Nanobody substitutions against a bacterial sporulation protein

The target is a bacterial sporulation protein: MDRRPCITEIYDLLYRLGVTANYTGFFHAACAVSLCAEQPDRLLLVTKWLYPEVAKQYNTNWKAVERNLRTVGCIIWRENRPLLEQLARRSLDRRPCTAQLLAILSAGLLSPLGAAG

The starting nanobody, numbered sequentially rather than by an antibody scheme, is: QVQLVESGGGMVQPGGSLRLSCAASGFTFGTLLASWVRRAPGKGPEWVSSIYVINDKILYADSVKGRFTISRDNAKNTLYLQMNSLKPEDTALYYCAKLDLDSPSNGFDWGQGTQVTVSS

Computed backbone of the complex, before any changes:
């Protein structure tokens, strides 16, 4: 059975990246990462599949989720780009879009820091 | 930009096998996720399989698990889909899709597709 991250592991990662629970987007991002780690097909059509599913869980709309996840990406880029680059296993020339961010975070949770590539 | 070209499709009988290839050309920088997606006539896209390239984690749709195998060859910049025990319901246009770090804000680059037809 493939190991899946539990929600507390996702929360810890977001905190280490500079995102705290006083941002509404913290919970949206944790939910999004959990869904993508379970089924990566949601990354193929984020506006059709991912954002509406997160929005349903938090009684909001998909555009609010999109905005909040973009803000989380901006926070991470500002607060801890070095850790984000470690998770991506390369330097990053520009801030990732939301789909790229979620792919990096999902893969990082399955391959803890310090593991050889 | 990155160009993706699928090949290896064709007509086979039920129970047969095909191997699809997706060759990437142009500049590919920092692939994060590589996927196969299929589209049957009159239907929307259906996800088939993905590789998280960072850690080589592989995932399959339940409908193909055990029958299909995704793989890649980094030296050739090529993604593969080995399809065994094919069924008529596998008939579709098969696309590869890649999410790279230098992708546009919409995310994925897509190929034009290769047709797979499974019929008696």
């Amino acid at each position: 059975m493939d190991r899946r991250p539990c929600i507390t592991e996702i929360y810890d990662l977001l905190y280490r990246l500079g995102v705290t629970a006083n941002y509404t987007g913290f919970f949206h991002a944790a939910c999004a990462v959990s869904l993508c780690a379970e089924q990566p097909d949601r990354l193929l059509l984020v506006t059709k599949w991912l954002y509406p599913e997160v929005a349903k869980q938090y009684n909001t709309n998909w555009k609010a989720v999109e905005r909040n996840l973009r803000t989380v990406g901006c926070i991470i880029w500002r607060e801890n780009r070095p850790l984000l680059e470690q998770l991506a296993r390369r330097s990053l020339d520009r801030r990732p879009c939301t789909a790229q961010l979620l792919a990096i975070l999902s893969a990082g949770l399955l391959s803890p820091l310090g593991a050889a590539g | 930009q990155v160009q993706l070209v699928e090949s290896g499709g064709g007509m086979v009988q039920p129970g047969g096998s095909l191997r699809l290839s997706c060759a990437a050309s142009g500049f590919t920088f920092g692939t994060l996720l590589a996927s196969w997606v299929r589209r049957a006539p009159g239907k929307g896209p259906e996800w088939v399989s993905s590789i998280y390239v960072i850690n080589d984690k592989i995932l399959y749709a339940d409908s193909v698990k055990g029958r299909f195998t995704i793989s890649r060859d980094n030296a050739k910049n090529t993604l593969y889909l080995q399809m065994n025990s094919l069924k008529p319901e596998d008939t579709a246009l098969y696309y590869c899709a890649k999410l790279d770090l230098d992708s546009p804000s919409n995310g994925f680059d897509w190929g034009q597709g290769t047709q797979v037809t499974v019929s008696s």

All structures and binding outcomes here are computed, not measured.

Trial 1 changes binder serine 35 to arginine and leucine 99 to phenylalanine, which is predicted to make binding less potent. Ser35 only grazes target Leu44, while Leu99 rests against target Ala99 and Gln100. The variant cannot be placed reliably, so crowding by the larger side chains is only a guess. The starting design stays.

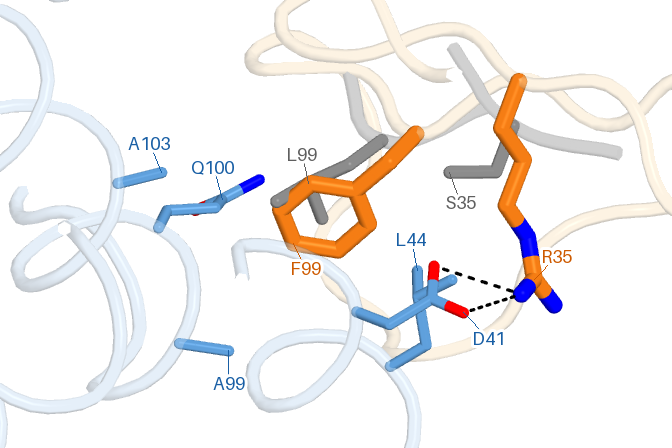
Serine 35 to arginine and leucine 99 to phenylalanine, with old side chains gray, new ones orange, and target Leu44, Ala99 and Gln100 blue. Here and below, any dashes link polar atoms that lie close in one sampled model; the text goes by what most predictions agree on, which may be fewer bonds.

Trial 2, serine 50 to phenylalanine with isoleucine 54 to serine, makes the modelled interaction neither stronger nor weaker and is not kept. Phe50 reaches beyond target Pro40 to Asp41 and Leu44, but Ser54 gives up target Ile104, Ala107 and a backbone hydrogen bond to Arg89. Gains and losses may cancel.

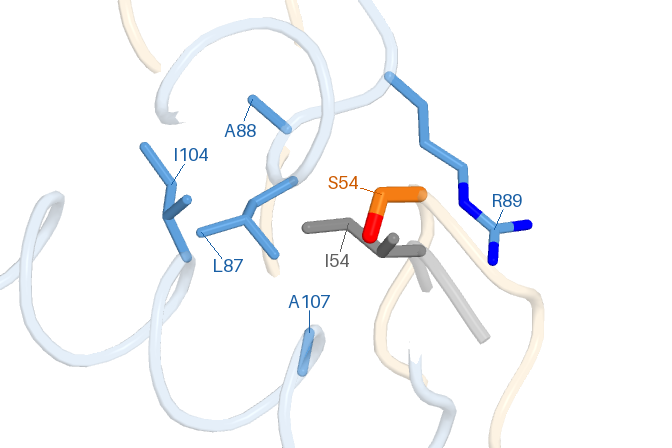
Isoleucine 54 to serine, beside target Arg89, Ile104 and Ala107.

Trial 3 changes tyrosine 52 to tryptophan and leucine 59 to phenylalanine, and the variant is expected to associate about as readily as the start. Trp52 trades a hydrogen bond to the target's Cys36 backbone for contact with its Leu43, while position 59 still meets target Pro40. Neither is retained.

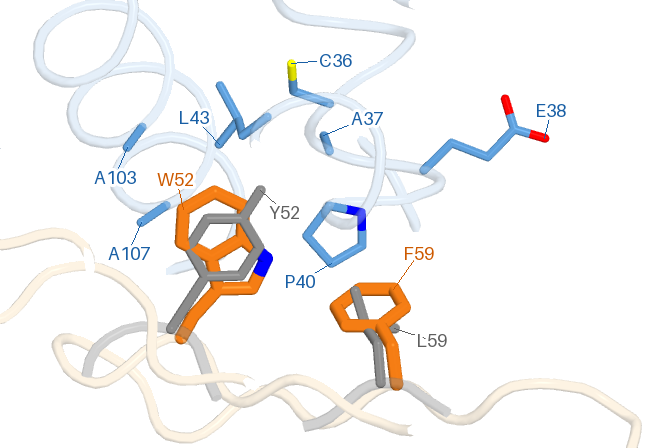
Tyrosine 52 to tryptophan and leucine 59 to phenylalanine, near target Cys36, Pro40 and Leu43.

After trial 4, leucine 59 to lysine with phenylalanine 108 to tyrosine, the predicted hold is about as tight, and the start remains. Lys59 forms a salt bridge with target Asp2 as binder Lys57 loses its own. Tyr108 covers target Leu43 and Leu44 just as phenylalanine does.

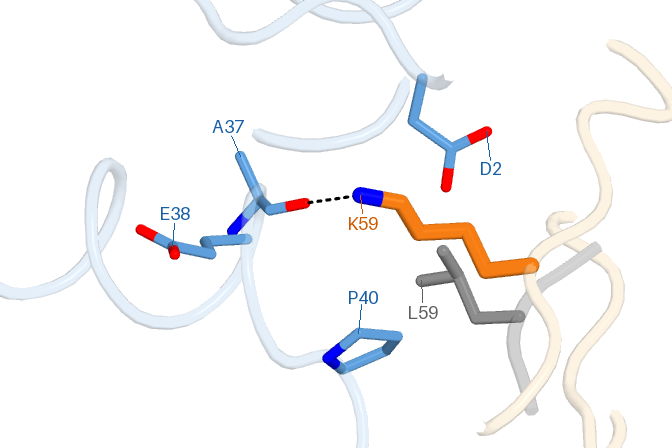
Leucine 59 to lysine, near target Asp2 and Pro40.

Trial 5, lysine 57 to valine with asparagine 106 to aspartate, gives more potent predicted binding and becomes the best design so far. Val57 keeps contact with target Leu110 without the salt bridge to Asp2, suggesting that bridge is dispensable. Asp106 meets target Cys97, whereas asparagine has no steady partner. Either substitution could be responsible.

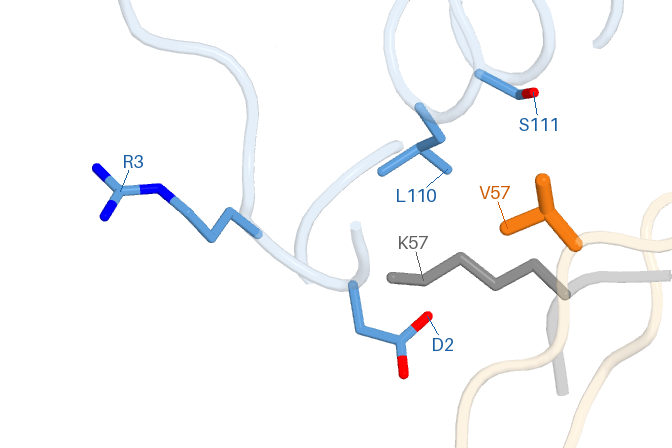
Lysine 57 to valine, near target Asp2 and Leu110.

Trial 6, asparagine 55 to glycine with leucine 101 to valine, leaves the computed interaction about as strong as that of the best design so far. Gly55 loses the hydrogen bond to target Ala107, and Val101 no longer reaches target Leu92. A new salt bridge between binder Asp102 and target Arg90 may compensate. Both substitutions are dropped.

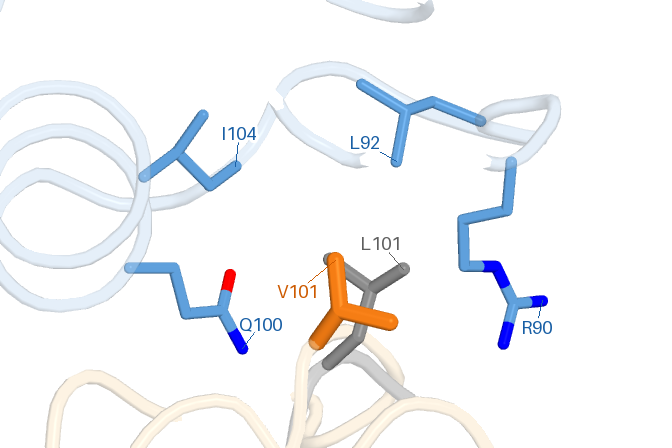
Leucine 101 to valine, among target Arg90, Leu92 and Gln100.

Trial 7 changes alanine 97 to valine and serine 103 to leucine, with association predicted to be about as ready, so neither stays. Val97 firms up a faint contact with target Leu44, but binder Trp110 loses that residue. Position 103 goes from brushing target Gln100 to a backbone hydrogen bond with target Arg94.

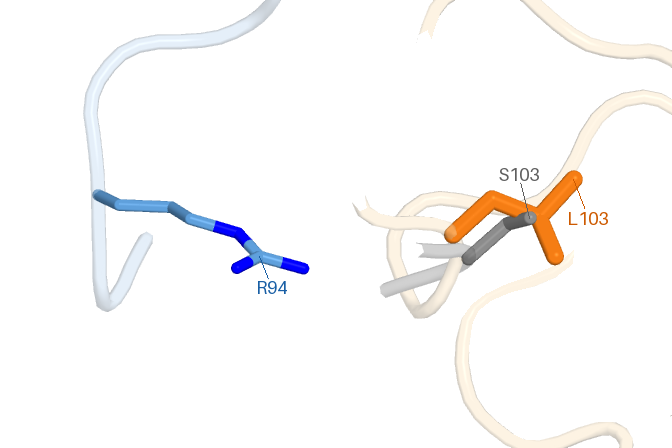
Serine 103 to leucine, beside target Arg94.

After trial 8, aspartate 100 to glutamine with serine 103 to leucine, the modelled hold is about the same, and nothing carries forward. Binder position 100 keeps its backbone hydrogen bond to target Gln100, and Leu103 adds another. Bonding through the backbone may explain why these side chains seem to matter little.

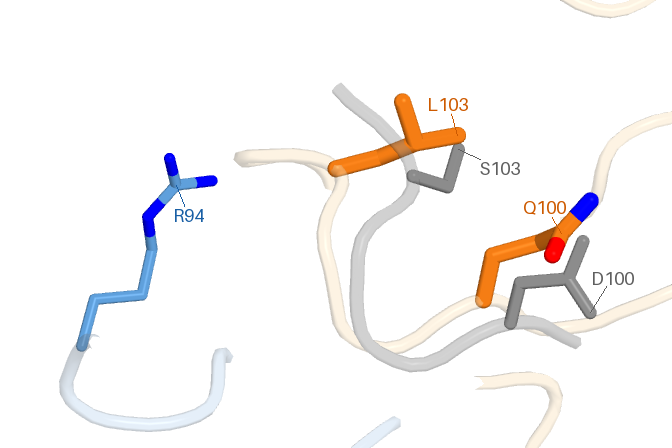
Aspartate 100 to glutamine and serine 103 to leucine, with target Arg94.

Trial 9, glycine 30 to glutamate with valine 57 to aspartate, makes predicted binding far less potent and is discarded. Glu30 turns a glancing contact with target Arg90 into a salt bridge, but Asp57 puts charge against the target's nonpolar Leu110. Binder Leu101 also loses its backbone bond to target Gln100, and binder Asp102 approaches the like charge of target Asp93. These costs plausibly outweigh the gains.

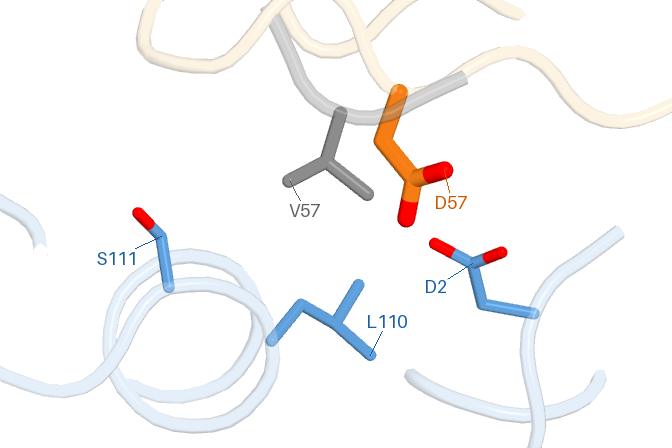
Valine 57 to aspartate, near target Asp2 and Leu110.

Trial 10, isoleucine 54 to tyrosine with leucine 101 to tyrosine, weakens the computed interaction and is set aside. The tyrosines add hydrogen bonds to the target backbone at Leu87 and Ala88. However, position 54 loses target Ile104, and binder Tyr52 loses target Ser106 and Leu110, so the rings may disturb the surrounding fit.

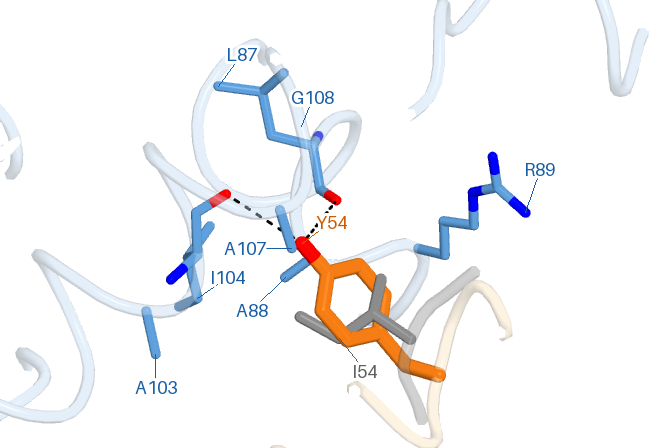
Isoleucine 54 to tyrosine, among target Leu87, Arg89 and Ile104.

Trial 11 changes tyrosine 52 to lysine and aspartate 100 to tyrosine; the variant is expected to associate far less readily and is dropped. Tyr52 normally covers target Ala103, Ser106, Ala107 and Leu110, while Asp100 bonds through its backbone. Lysine probably suits that largely nonpolar patch poorly, but no dependable structure emerges to confirm it.

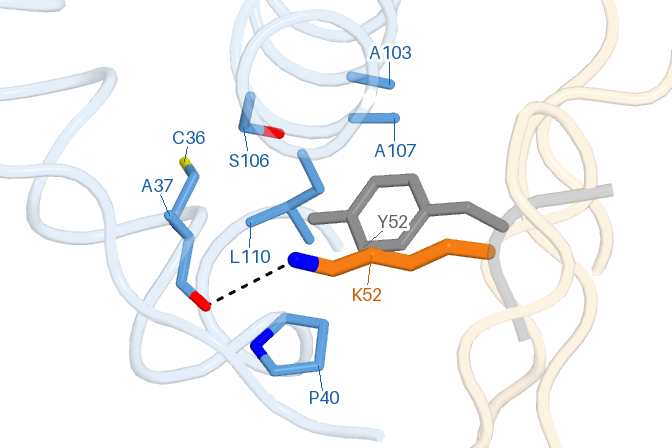
Tyrosine 52 to lysine, near target Ala103, Ala107 and Leu110.

After trial 12, threonine 31 to aspartate with tyrosine 52 to isoleucine, the predicted hold is far looser, so neither is kept. Position 31, previously unengaged, forms a salt bridge with target Arg90. Ile52 retains only target Ala107, and binder Val57 loses target Leu110, suggesting that isoleucine cannot replace the broad ring.

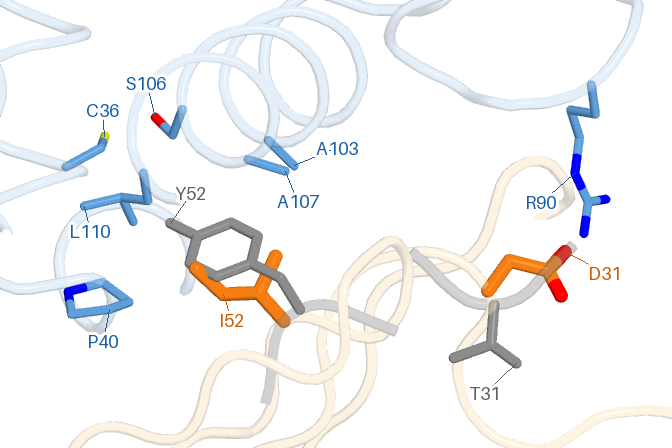
Threonine 31 to aspartate and tyrosine 52 to isoleucine, with target Arg90 and Ala107.

Trial 13, leucine 32 to proline with asparagine 55 to aspartate, gives far less potent modelled binding and is discarded. Leu32 normally lies against target Gln100, Ala103 and Ile104, and Asn55 bonds to the target's Ala107 backbone. Proline may distort the loop, and aspartate's side chain cannot donate a hydrogen bond, but the variant's placement is too uncertain to test either idea.

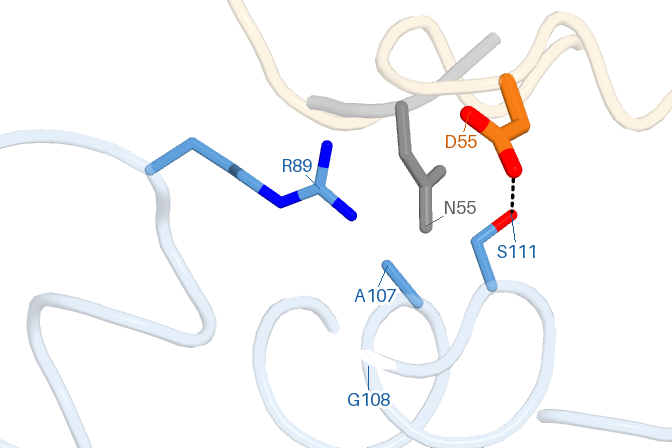
Asparagine 55 to aspartate, near target Ala107 and Ser111.

Trial 14, tyrosine 52 to isoleucine with aspartate 106 to proline, makes the predicted interaction far weaker and is not retained. Pro106 still meets target Cys97, but Ile52 touches only target Pro40, and binder Val57 again loses target Leu110. Two large losses sharing Ile52 point to the missing ring, though neither isolates it.

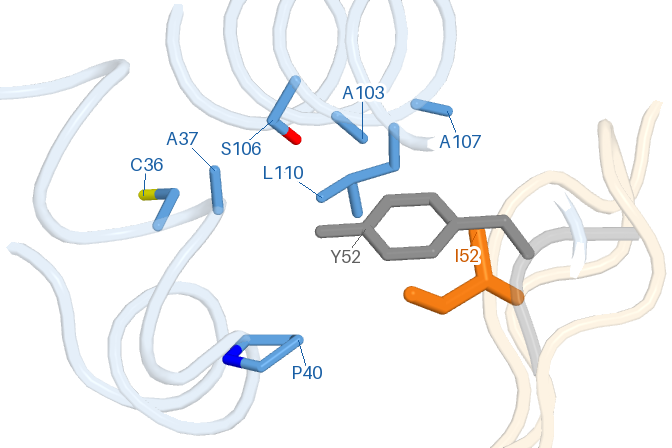
Tyrosine 52 to isoleucine, among target Pro40, Ala103 and Leu110.

Trial 15 changes leucine 32 to tryptophan and aspartate 102 to tyrosine; the variant is computed to associate less readily and is dropped. The new residues bond to the target backbone at Ala103 and Ser91, respectively. Yet binder Tyr52, Ile54 and Val57 all lose nonpolar contacts, perhaps displaced by the added bulk.

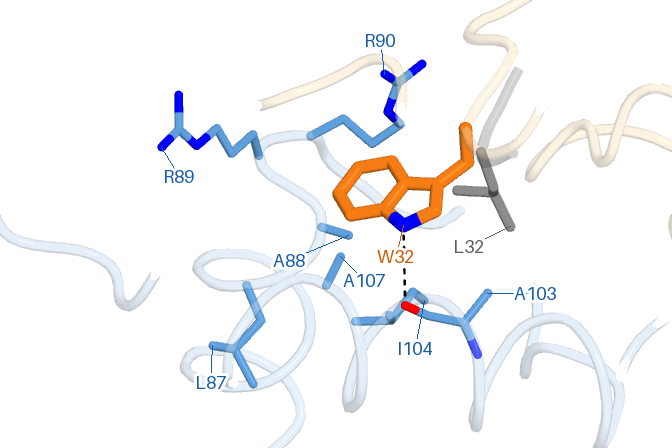
Leucine 32 to tryptophan, near target Ala88, Ala103 and Ile104.

After trial 16, glycine 30 to tryptophan with phenylalanine 108 to isoleucine, the binder is predicted to hold far more tightly and becomes the best design so far. Trp30 has no steady partner, so contacts do not explain any part it plays. Ile108 keeps target Leu44 but releases Leu43, while binder Leu33, Tyr52 and Ala97 gain target Pro40, Leu43 and Leu44, respectively. A smaller residue at 108 may let them settle closer.

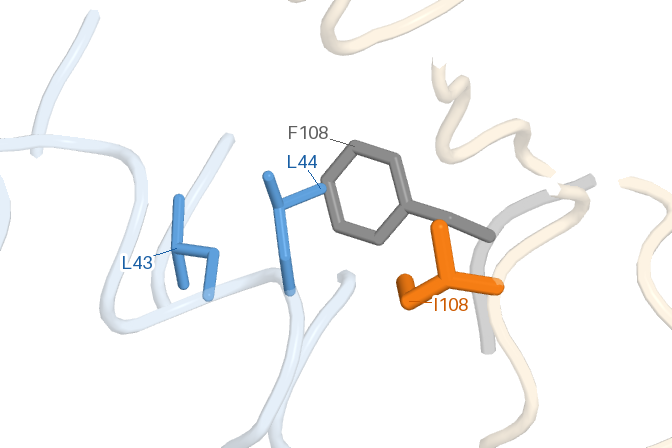
Phenylalanine 108 to isoleucine, beside target Leu43 and Leu44.

Trial 17, tyrosine 52 to phenylalanine with isoleucine 108 to alanine, makes predicted binding more potent, and both carry forward. Phe52 keeps the ring's contacts without the hydrogen bond to target Cys36, so the hydroxyl appears unnecessary. Ala108 still reaches target Leu44, while binder Leu101 and Asp106 gain target Pro96 and Cys97, again consistent with closer seating.

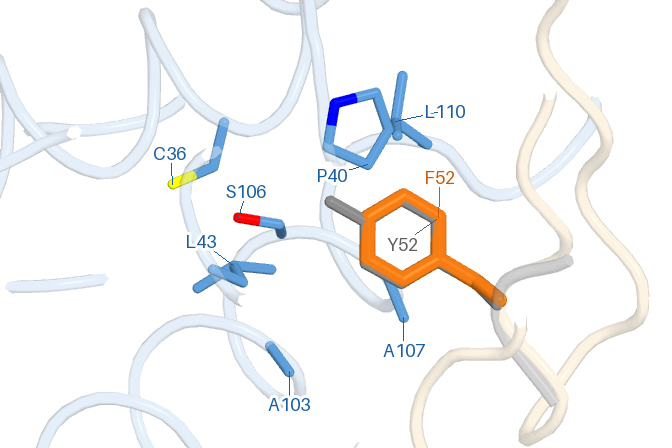
Tyrosine 52 to phenylalanine, among target Cys36, Pro40, Leu43 and Ala107.

Trial 18, asparagine 55 to threonine with alanine 108 to tyrosine, makes the modelled interaction far weaker and is discarded. Thr55 touches target Ala107 but loses the hydrogen bond. Tyr108 regains target Leu43, while binder Leu101 and Asp106 lose target Pro96 and Ala99. Since trial 6 tolerates losing the Asn55 bond, bulk at 108 is the likelier cause.

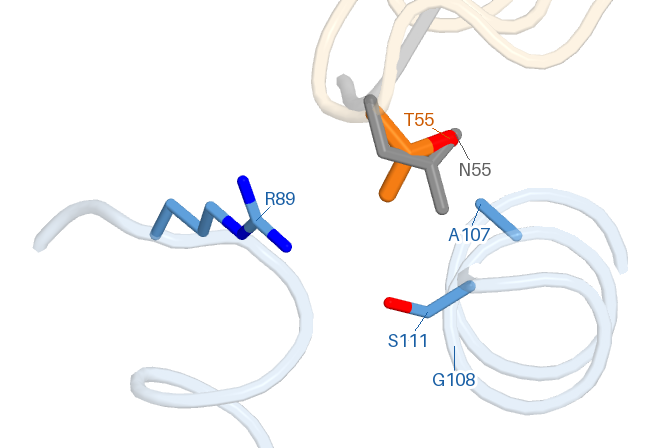
Asparagine 55 to threonine, near target Ala107 and Ser111.

The best design overall comes from trial 17 and is predicted to bind far better than the start. It carries Trp30, Phe52, Val57, Asp106 and Ala108: QVQLVESGGGMVQPGGSLRLSCAASGFTFWTLLASWVRRAPGKGPEWVSSIFVINDVILYADSVKGRFTISRDNAKNTLYLQMNSLKPEDTALYYCAKLDLDSPSDGADWGQGTQVTVSS

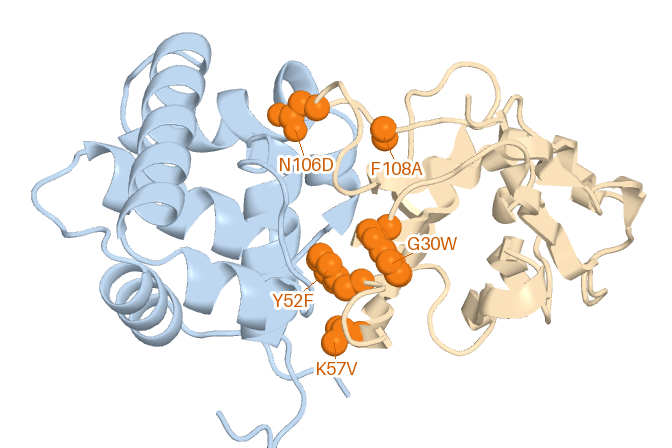
The final complex, with the target pale blue, the binder pale orange and side chains that differ from the start as orange spheres.

The predictions favor a closely fitting, largely nonpolar binder surface. Position 52 wants an aromatic ring, phenylalanine in the best design, spanning target Pro40, Leu43 and the helix face from Ala103 to Leu110. Around it they favor aliphatic residues at 32, 54 and 57, with a small side chain at 108 against target Leu44. Binder Leu33, Trp47, Leu101 and Trp110 extend the packing, while Asn55, Asp106 and the backbone of 100, 102 and 103 supply hydrogen bonds. Trp30 lies against target Arg90 in the final model, but its contribution is uncertain.

The predictions disfavor lysine or isoleucine at 52, aspartate at 57, proline at 32, and large rings at 32, 54 or 108. Added salt bridges to target Arg90 never accompany a predicted improvement. Because every trial pairs two substitutions, each of these preferences remains an inference.